Q: The target is a HEPN domain-containing protein from Rhizobium: MSNEYPGSNANPLEVLDLANAYSRASKLLFRKGQKQIALSIAPARMCAIHAIELYLNAFLRHEGVAPEDIRGRLHDLAEPTFVDKLKLRKKTAQHLEAMTAKREYLISRYAPERTSEHTELTRLTATLAEVMAKVGKHLHSTSSGGHRPSSLRTTTELSSHFGWNAGDGTKERAPKRPDILQDKLPAESSGPSHL
The starting binder is a nanobody: EVKLVESGGGLVQPGGSLRLSCAASGFTFSRYVMGWYRQTPGKQRDLVADIGGYGSTNYGDSVKGRFTISRDNTKNTVYLQMNSLKPEDTAVYYCAAFRYSDKDQKYWGQGTQVTVSS

Predicted starting complex, target first:
């Protein structure tokens, strides 16, 4: 049995599949909640925020970022590389930044007294939809023409709403991409700057 | 080498205005949260305002409505416009840079004194 951190052996498309499961769960929970009652929507928010994080993690894994480096990001949804590579709209980038700054993932899970700090619900669903669509497109565009032994994939599985195939990714675990990490890890130089 | 250089501090009367600037170098400015903190003798540094690379802002309660943080990513500079200044705003103001994923490892400037006195 391995003591490896959970998820460290998942490939990017498996992470994407998990993100899709949470996205579906959030949509179901939104339908069951009463929008005027913040706590009735809180579980849907939690699932939506978690799905967004998983989509962005699937993107990072696809770009070769190691699982331990992803964990070191501590729920930072505001990495500028997401905006640049996924061509996210400005409102989406600002929303990801706002959720990160206020730690909405914690508020939605643990702070029933802080529901006034939730970001706007229509904005959240728009961000989820855009991130889902653009991450899916990105992962599939680098594996177009490839086909995993995803003979388990149904004809309608992901070609409908998301516009990609979950089993399309034959992309192996890629090495870490320097442009993503060099900005995330402003290493302490070997000679510390003392003023 | 990371450098943050504050300017624009000084002496001002109550009700007056000041504009602080912080010029940054040695890192990719647009990828960092930039912030202003202030400290009076014997107290901890308090958040005044911060601004993310995409413009998300946060303000300390005591300065909301009076202070405005902004940034110019083409000039690697963050600004703090301080209006309706009060004696309680007297402090050393520090520029800071950090990533949300690494809030405990902020880079700091040397600080600039703001004194609000009649």
């Amino acid at each position: 049995m391995s003591n490896e951190y959970p998820g460290s052996n998942a490939n990017p498309l498996e992470v994407l599949d998990l993100a899709n499961a949470y996205s579906r769960a959030s949509k179901l929970l939104f339908r069951k909640g009463q929008k005027q009652i913040a706590l009735s929507i809180a579980p849907a928010r939690m699932c939506a925020i978690h799905a967004i994080e998983l989509y962005l993690n699937a993107f990072l894994r696809h770009e070769g970022v190691a699982p331990e480096d992803i964990r070191g990001r501590l729920h930072d949804l505001a990495e500028p590389t997401f905006v640049d590579k996924l061509k996210l709209r400005k409102k989406t980038a600002q929303h990801l930044e706002a959720m990160t700054a206020k730690r909405e993932y914690l508020i939605s899970r643990y702070a029933p007294e802080r529901t006034s700090e939730h970001t706007e619900l229509t904005r959240l669903t728009a961000t989820l939809a855009e991130v889902m669509a653009k991450v899916g497109k990105h992962l599939h565009s680098t594996s177009s023409g490839g086909h995993r032994p995803s003979s388990l994939r149904t004809t309608t599985e992901l070609s409908s709403h998301f516009g990609w195939n979950a089993g399309d990714g034959t992309k192996e675990r890629a090495p870490k991409r320097p442009d993503i990490l060099q900005d995330k890890l402003p290493a302490e130089s070997s000679g510390p700057s003392h003023l | 080498e990371v450098k943050l250089v504050e300017s624009g501090g000084g002496l001002v009367q109550p009700g007056g205005s000041l504009r602080l600037s912080c010029a940054a170098s040695g890192f990719t400015f647009s990828r960092y949260v930039m912030g202003w903190y202030r400290q009076t003798p014997g107290k901890q540094r308090d958040l005044v305002a911060d601004i993310g690379g995409y413009g998300s802002t946060n303000y300390g309660d005591s300065v909301k409505g009076r202070f405005t943080i902004s940034r110019d990513n083409t000039k690697n500079t963050v600004y703090l416009q301080m209006n309706s200044l009060k004696p309680e705003d007297t402090a050393v103001y520090y520029c800071a840079a950090f990533r949300y994923s690494d809030k405990d490892q902020k880079y700091w400037g040397q600080g600039t004194q703001v004194t609000v006195s009649s």
How does it sit on the target?

A: All structures and outcomes here come from structure prediction, and real binding may differ. Numbering is sequential along each chain. In the binder's CDR2 loop, G53 through S56 make backbone hydrogen bonds with target E97, while Y54 rests against the target's helical residues V83, A93, Q94 and E97. In CDR1, R31 forms a salt bridge with target D84. In CDR3, R99 pairs with target E79, and Y100 and S101 lie against target D76.

Q: Binder G52 grazes target E97, and G53 bonds to it through the backbone. Rate G52N/G53K as positive, negative or null for affinity.

A: Strongly negative, most likely. No reliable pose emerges. The added side chains may crowd CDR2, but neither substitution can be blamed alone.

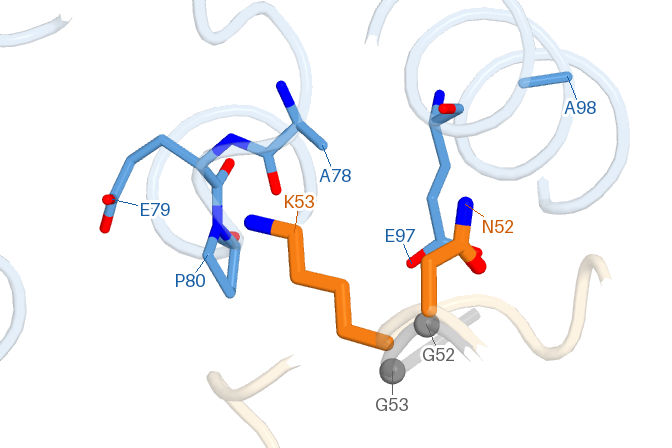
G52N/G53K laid onto the earlier pose, with old side chains gray, new ones orange, and target residues including P80 and E97 blue. Each close-up shows one of several predicted models, with close polar atoms joined by dashes; the discussion ignores those that don't recur across predictions.

Q: Binder S56 hydrogen-bonds to target E97 and touches A98. What would you expect from S56K?

A: Expect much weaker binding. The mutant has no dependable placement. Lysine could complement a glutamate, but its long, charged side chain may fit poorly against this helix.

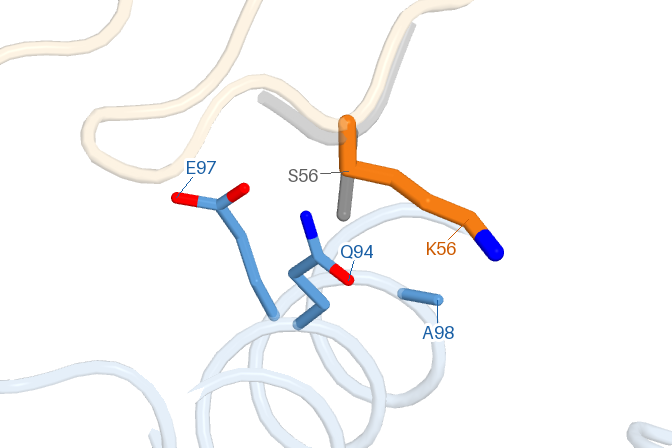
S56K laid onto the earlier pose, beside target Q94, E97 and A98.

Q: S30, in CDR1, has no steady target contact. Would S30N be a gain or a loss?

A: Neither one, as predicted. Asparagine finds no partner either. The pose shifts, and binder R99 gains a salt bridge with target D76 while R31 loses its own with target D84, perhaps an even trade.

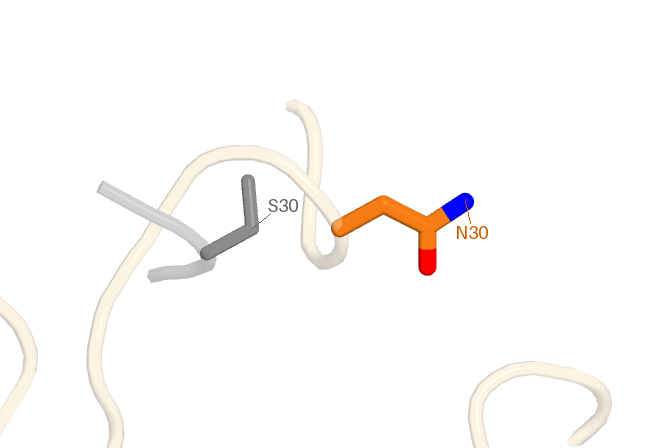
S30N, with no target residue near enough to draw.

Q: Say S30V goes into that same noncontacting position. Gain, loss or no real change?

A: A predicted loss, with no trustworthy pose. The contacts don't explain it, and the starting design remains the current lead.

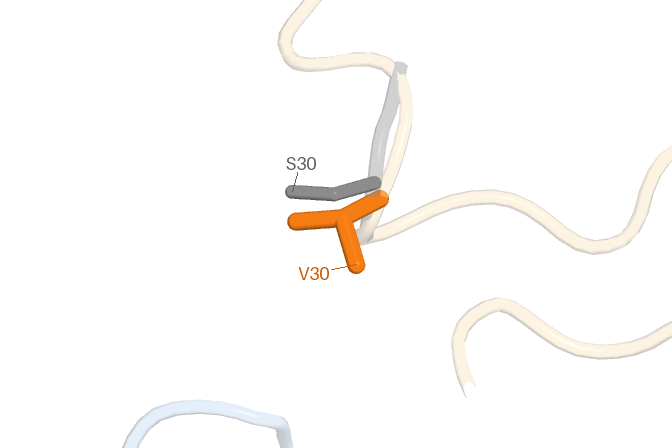
S30V laid onto the earlier pose, with no target residue near enough to draw.

Q: With S56V replacing the serine that meets target E97 and A98, would the binder hold on more firmly?

A: Yes, far more firmly in the prediction, making this the current lead. Valine gives up the side-chain hydrogen bond, keeps the backbone one, and nestles against target Q94, E97 and A98. A compact, nonpolar group probably suits this helix surface better than serine or lysine. The pose also shifts, breaking binder R31's bridge to target D84 and bringing binder K103 near the like-charged target R103.

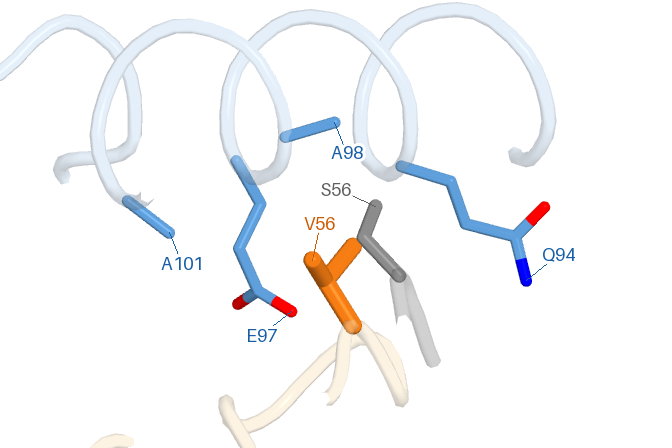
S56V beside target Q94, E97, A98 and A101.

Q: Binder R31 now pairs with target E79 and leans on P80. If R31Y were the only difference from the current lead, would binding remain the same?

A: Yes, it is expected to stay about the same. In a different pose, tyrosine keeps the P80 contact without the salt bridge, suggesting that the charge is dispensable.

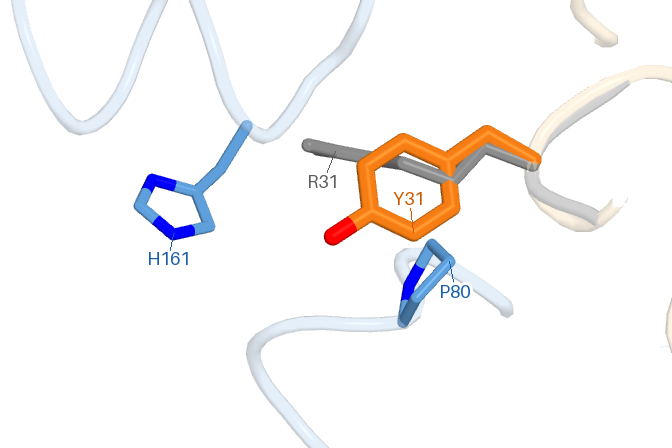
R31Y near target P80 and H161, with the old binder laid onto the new pose.

Q: Binder S101 touches target R73 and D76, with a backbone hydrogen bond to the latter. How would you rate R31Y/S101H: positive, negative or null?

A: Positive, most likely, and both join V56 in the current lead. In a shifted pose, Y31 rests on target P80, while H101 lies against target R73 and D76 and hydrogen-bonds to D76. Since R31Y alone changes little, the benefit seems to come from histidine or from the pairing.

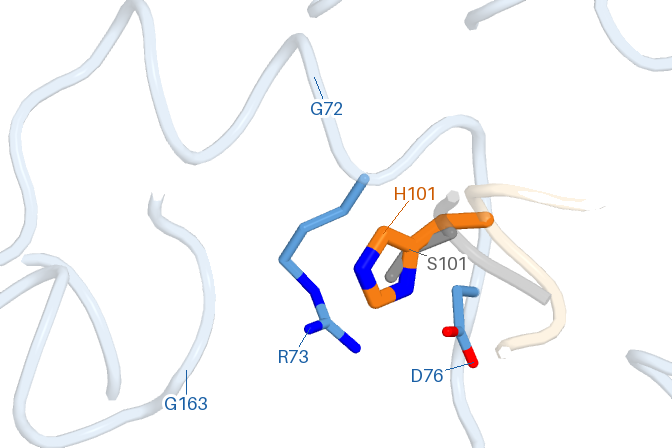
S101H near target G72, R73 and D76, with the old binder laid onto the new pose.

Q: D104, in CDR3, just brushes target Q182. What would you expect from D104E?

A: Expect roughly unchanged binding. Glutamate only skims target P192, so the position looks peripheral. A shift in pose also puts binder R99 near target R73, another positive charge.

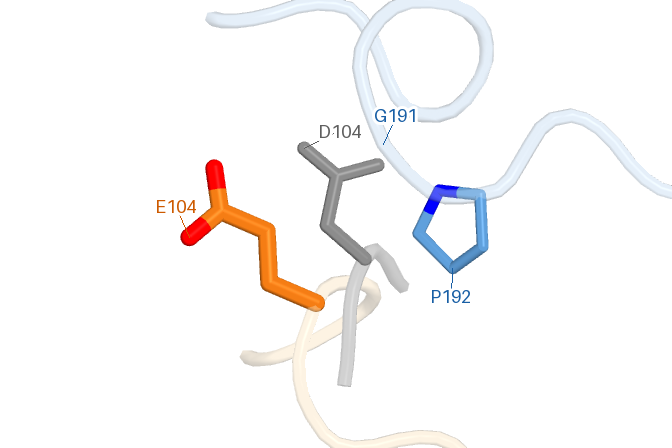
D104E near target G191 and P192, with the old binder laid onto the new pose.

Q: Would G52K, replacing the glycine that grazes target E97, be a gain or a loss?

A: A large predicted loss, leaving no convincing pose. Together with G52N/G53K, this suggests that binder position 52 has little room or needs glycine's flexibility.

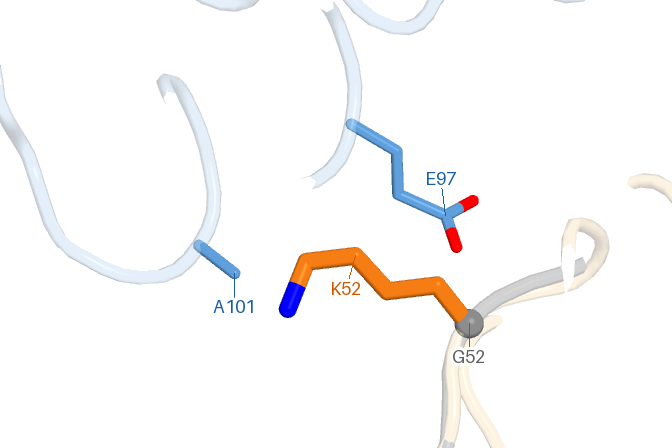
G52K laid onto the earlier pose, beside target E97 and A101.

Q: Binder D102 forms a salt bridge with target R173, and D104 brushes target Q182. Say the binder carries D102E/D104N. Gain, loss or no real change?

A: No real change is predicted. The pose shifts and neither new residue holds a steady contact, so that bridge probably contributes little.

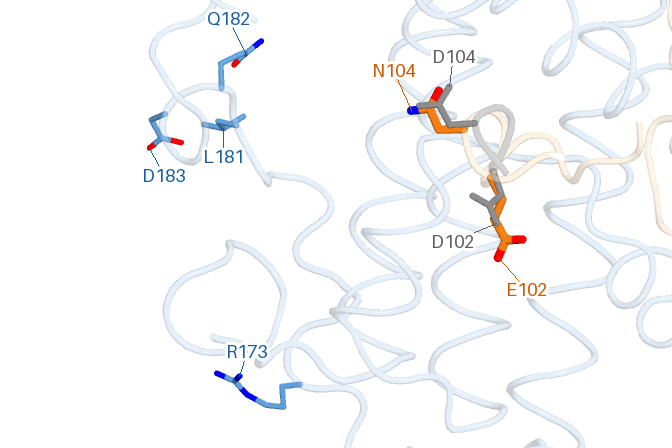
D102E/D104N near target R173, L181, Q182 and D183.

Q: Y32, in CDR1, lightly touches target D168. Would Y32E give a firmer hold?

A: No, the modelled hold is weaker. Glutamate forms salt bridges with target R173 and R177 in a shifted pose, so the contacts don't explain the decline. Possibly the ring helps support the binder's own loops.

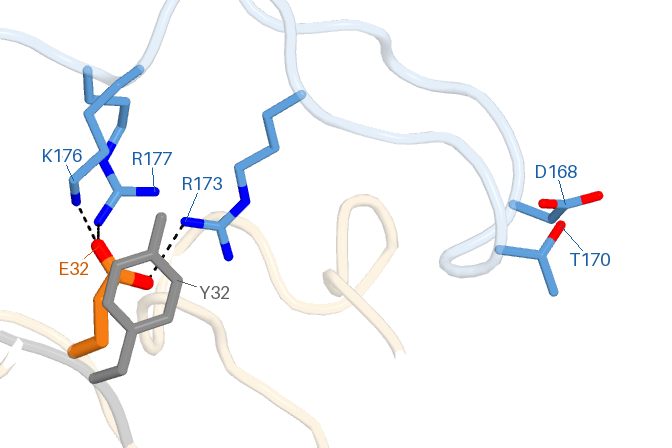
Y32E near target D168, R173 and R177.

Q: Binder G53 offers just its backbone hydrogen bond to target E97. If G53Y were the only difference from the current lead, would binding remain the same?

A: No, it is predicted to increase, and this mutant becomes the current lead. Tyrosine keeps that bond, lies against target D76, A78 and P80, and hydrogen-bonds to D76. As the pose adjusts, target A78 meets binder Y54 instead of Y100. The ring probably helps by covering target loop surface that glycine cannot reach.

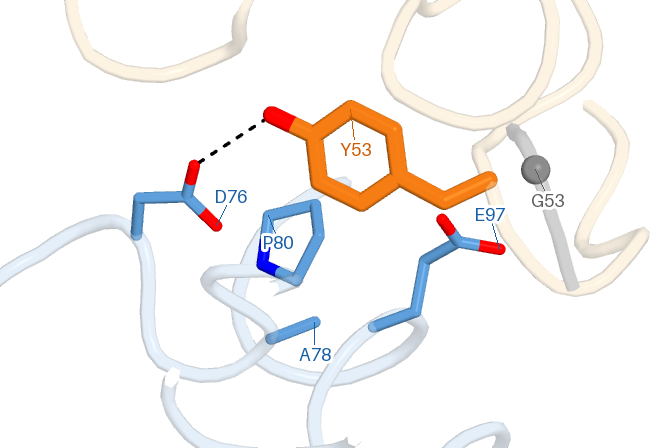
G53Y near target D76, A78, P80 and E97, with the old binder laid onto the new pose.

Q: Binder H101 now rests only on target R73. Rate the reversal H101S as positive, negative or null.

A: Null, most likely. The pose shifts, and serine makes glancing contact with target D76. Histidine may matter less now that binder Y53 bonds to D76, though it stays in the current lead.

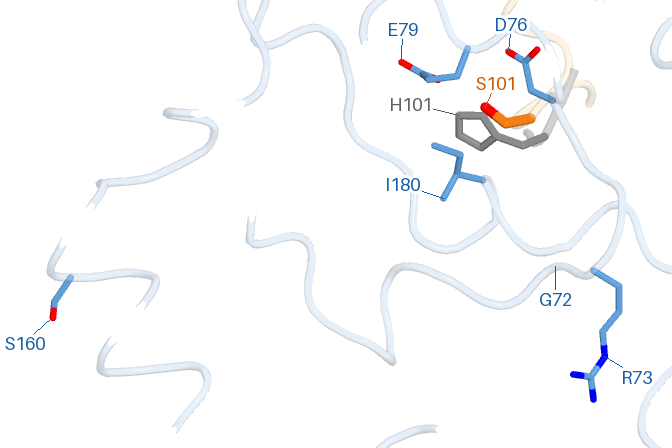
H101S near target G72, R73, D76 and E79.

Q: Binder Y54 contacts target A78, V83, A93, Q94 and E97. What would you expect from Y54T?

A: Expect weaker binding. Threonine keeps the backbone bonds and adds a hydrogen bond to target E97, but loses A78 and V83. In the shifted pose, binder Y53 trades target D76 for new contacts with A78 and E97, and binder G55 loses its bond to E97. The large ring seems to fill this site and help position CDR2.

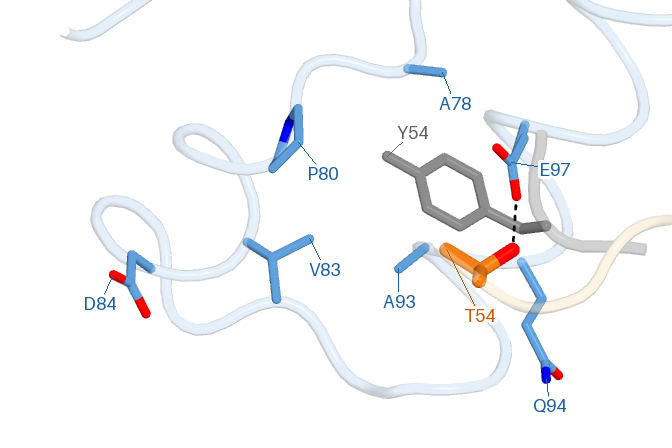
Y54T among target A78, V83, A93, Q94 and E97.

Q: Y107, in CDR3, has no lasting target contact. Would Y107L be a gain or a loss?

A: Neither one, by prediction. The pose shifts, but leucine has no steady partner either, which probably accounts for the indifference.

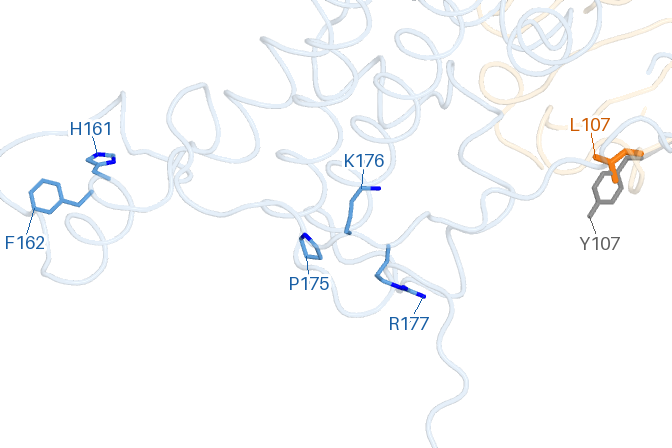
Y107L with target H161, F162, P175, K176 and R177.

Q: Which design ranks best overall?

A: The one carrying R31Y/G53Y/S56V/S101H: EVKLVESGGGLVQPGGSLRLSCAASGFTFSYYVMGWYRQTPGKQRDLVADIGYYGVTNYGDSVKGRFTISRDNTKNTVYLQMNSLKPEDTAVYYCAAFRYHDKDQKYWGQGTQVTVSS
It is predicted to bind far better than the start, with a confidently modelled interface.

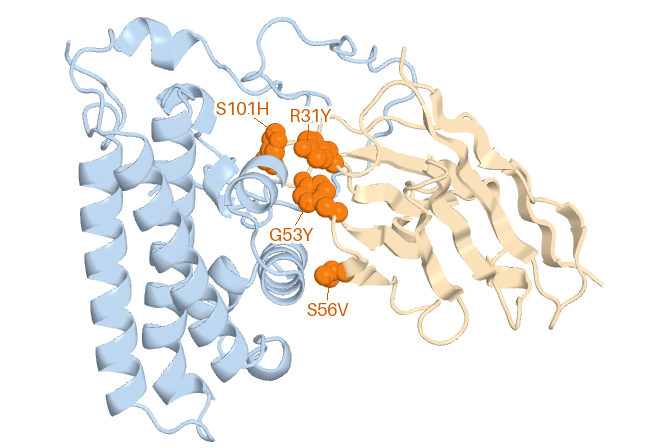
The whole final complex, target pale blue and binder pale orange, with side chains that differ from the start as orange spheres.

Q: What does this target want from a binder?

A: The predictions favor a CDR2 whose positions 53 to 56 make backbone hydrogen bonds with target E97, surrounded by close packing. That means glycine at 52, tyrosine at 53 reaching target D76, A78 and P80, another large ring at 54 spanning target V83 and A93, and a compact, nonpolar valine at 56 against target Q94 and A98.

Around that core, binder Y31 rests on target P80, where arginine does about as well, and H101 meets target R73, though serine suffices once Y53 is present. Binder R99 pairs with target E79, and Y100 covers target D76, E97, T100 and A101, but neither is varied here.

The predictions disfavor lysine at binder 52 or 56 despite the nearby glutamate, and likewise threonine at 54, valine at 30 and glutamate at 32. The substitutions at 102, 104 and 107 matter little. Fit around target E97 appears to count for more than extra salt bridges at the edge.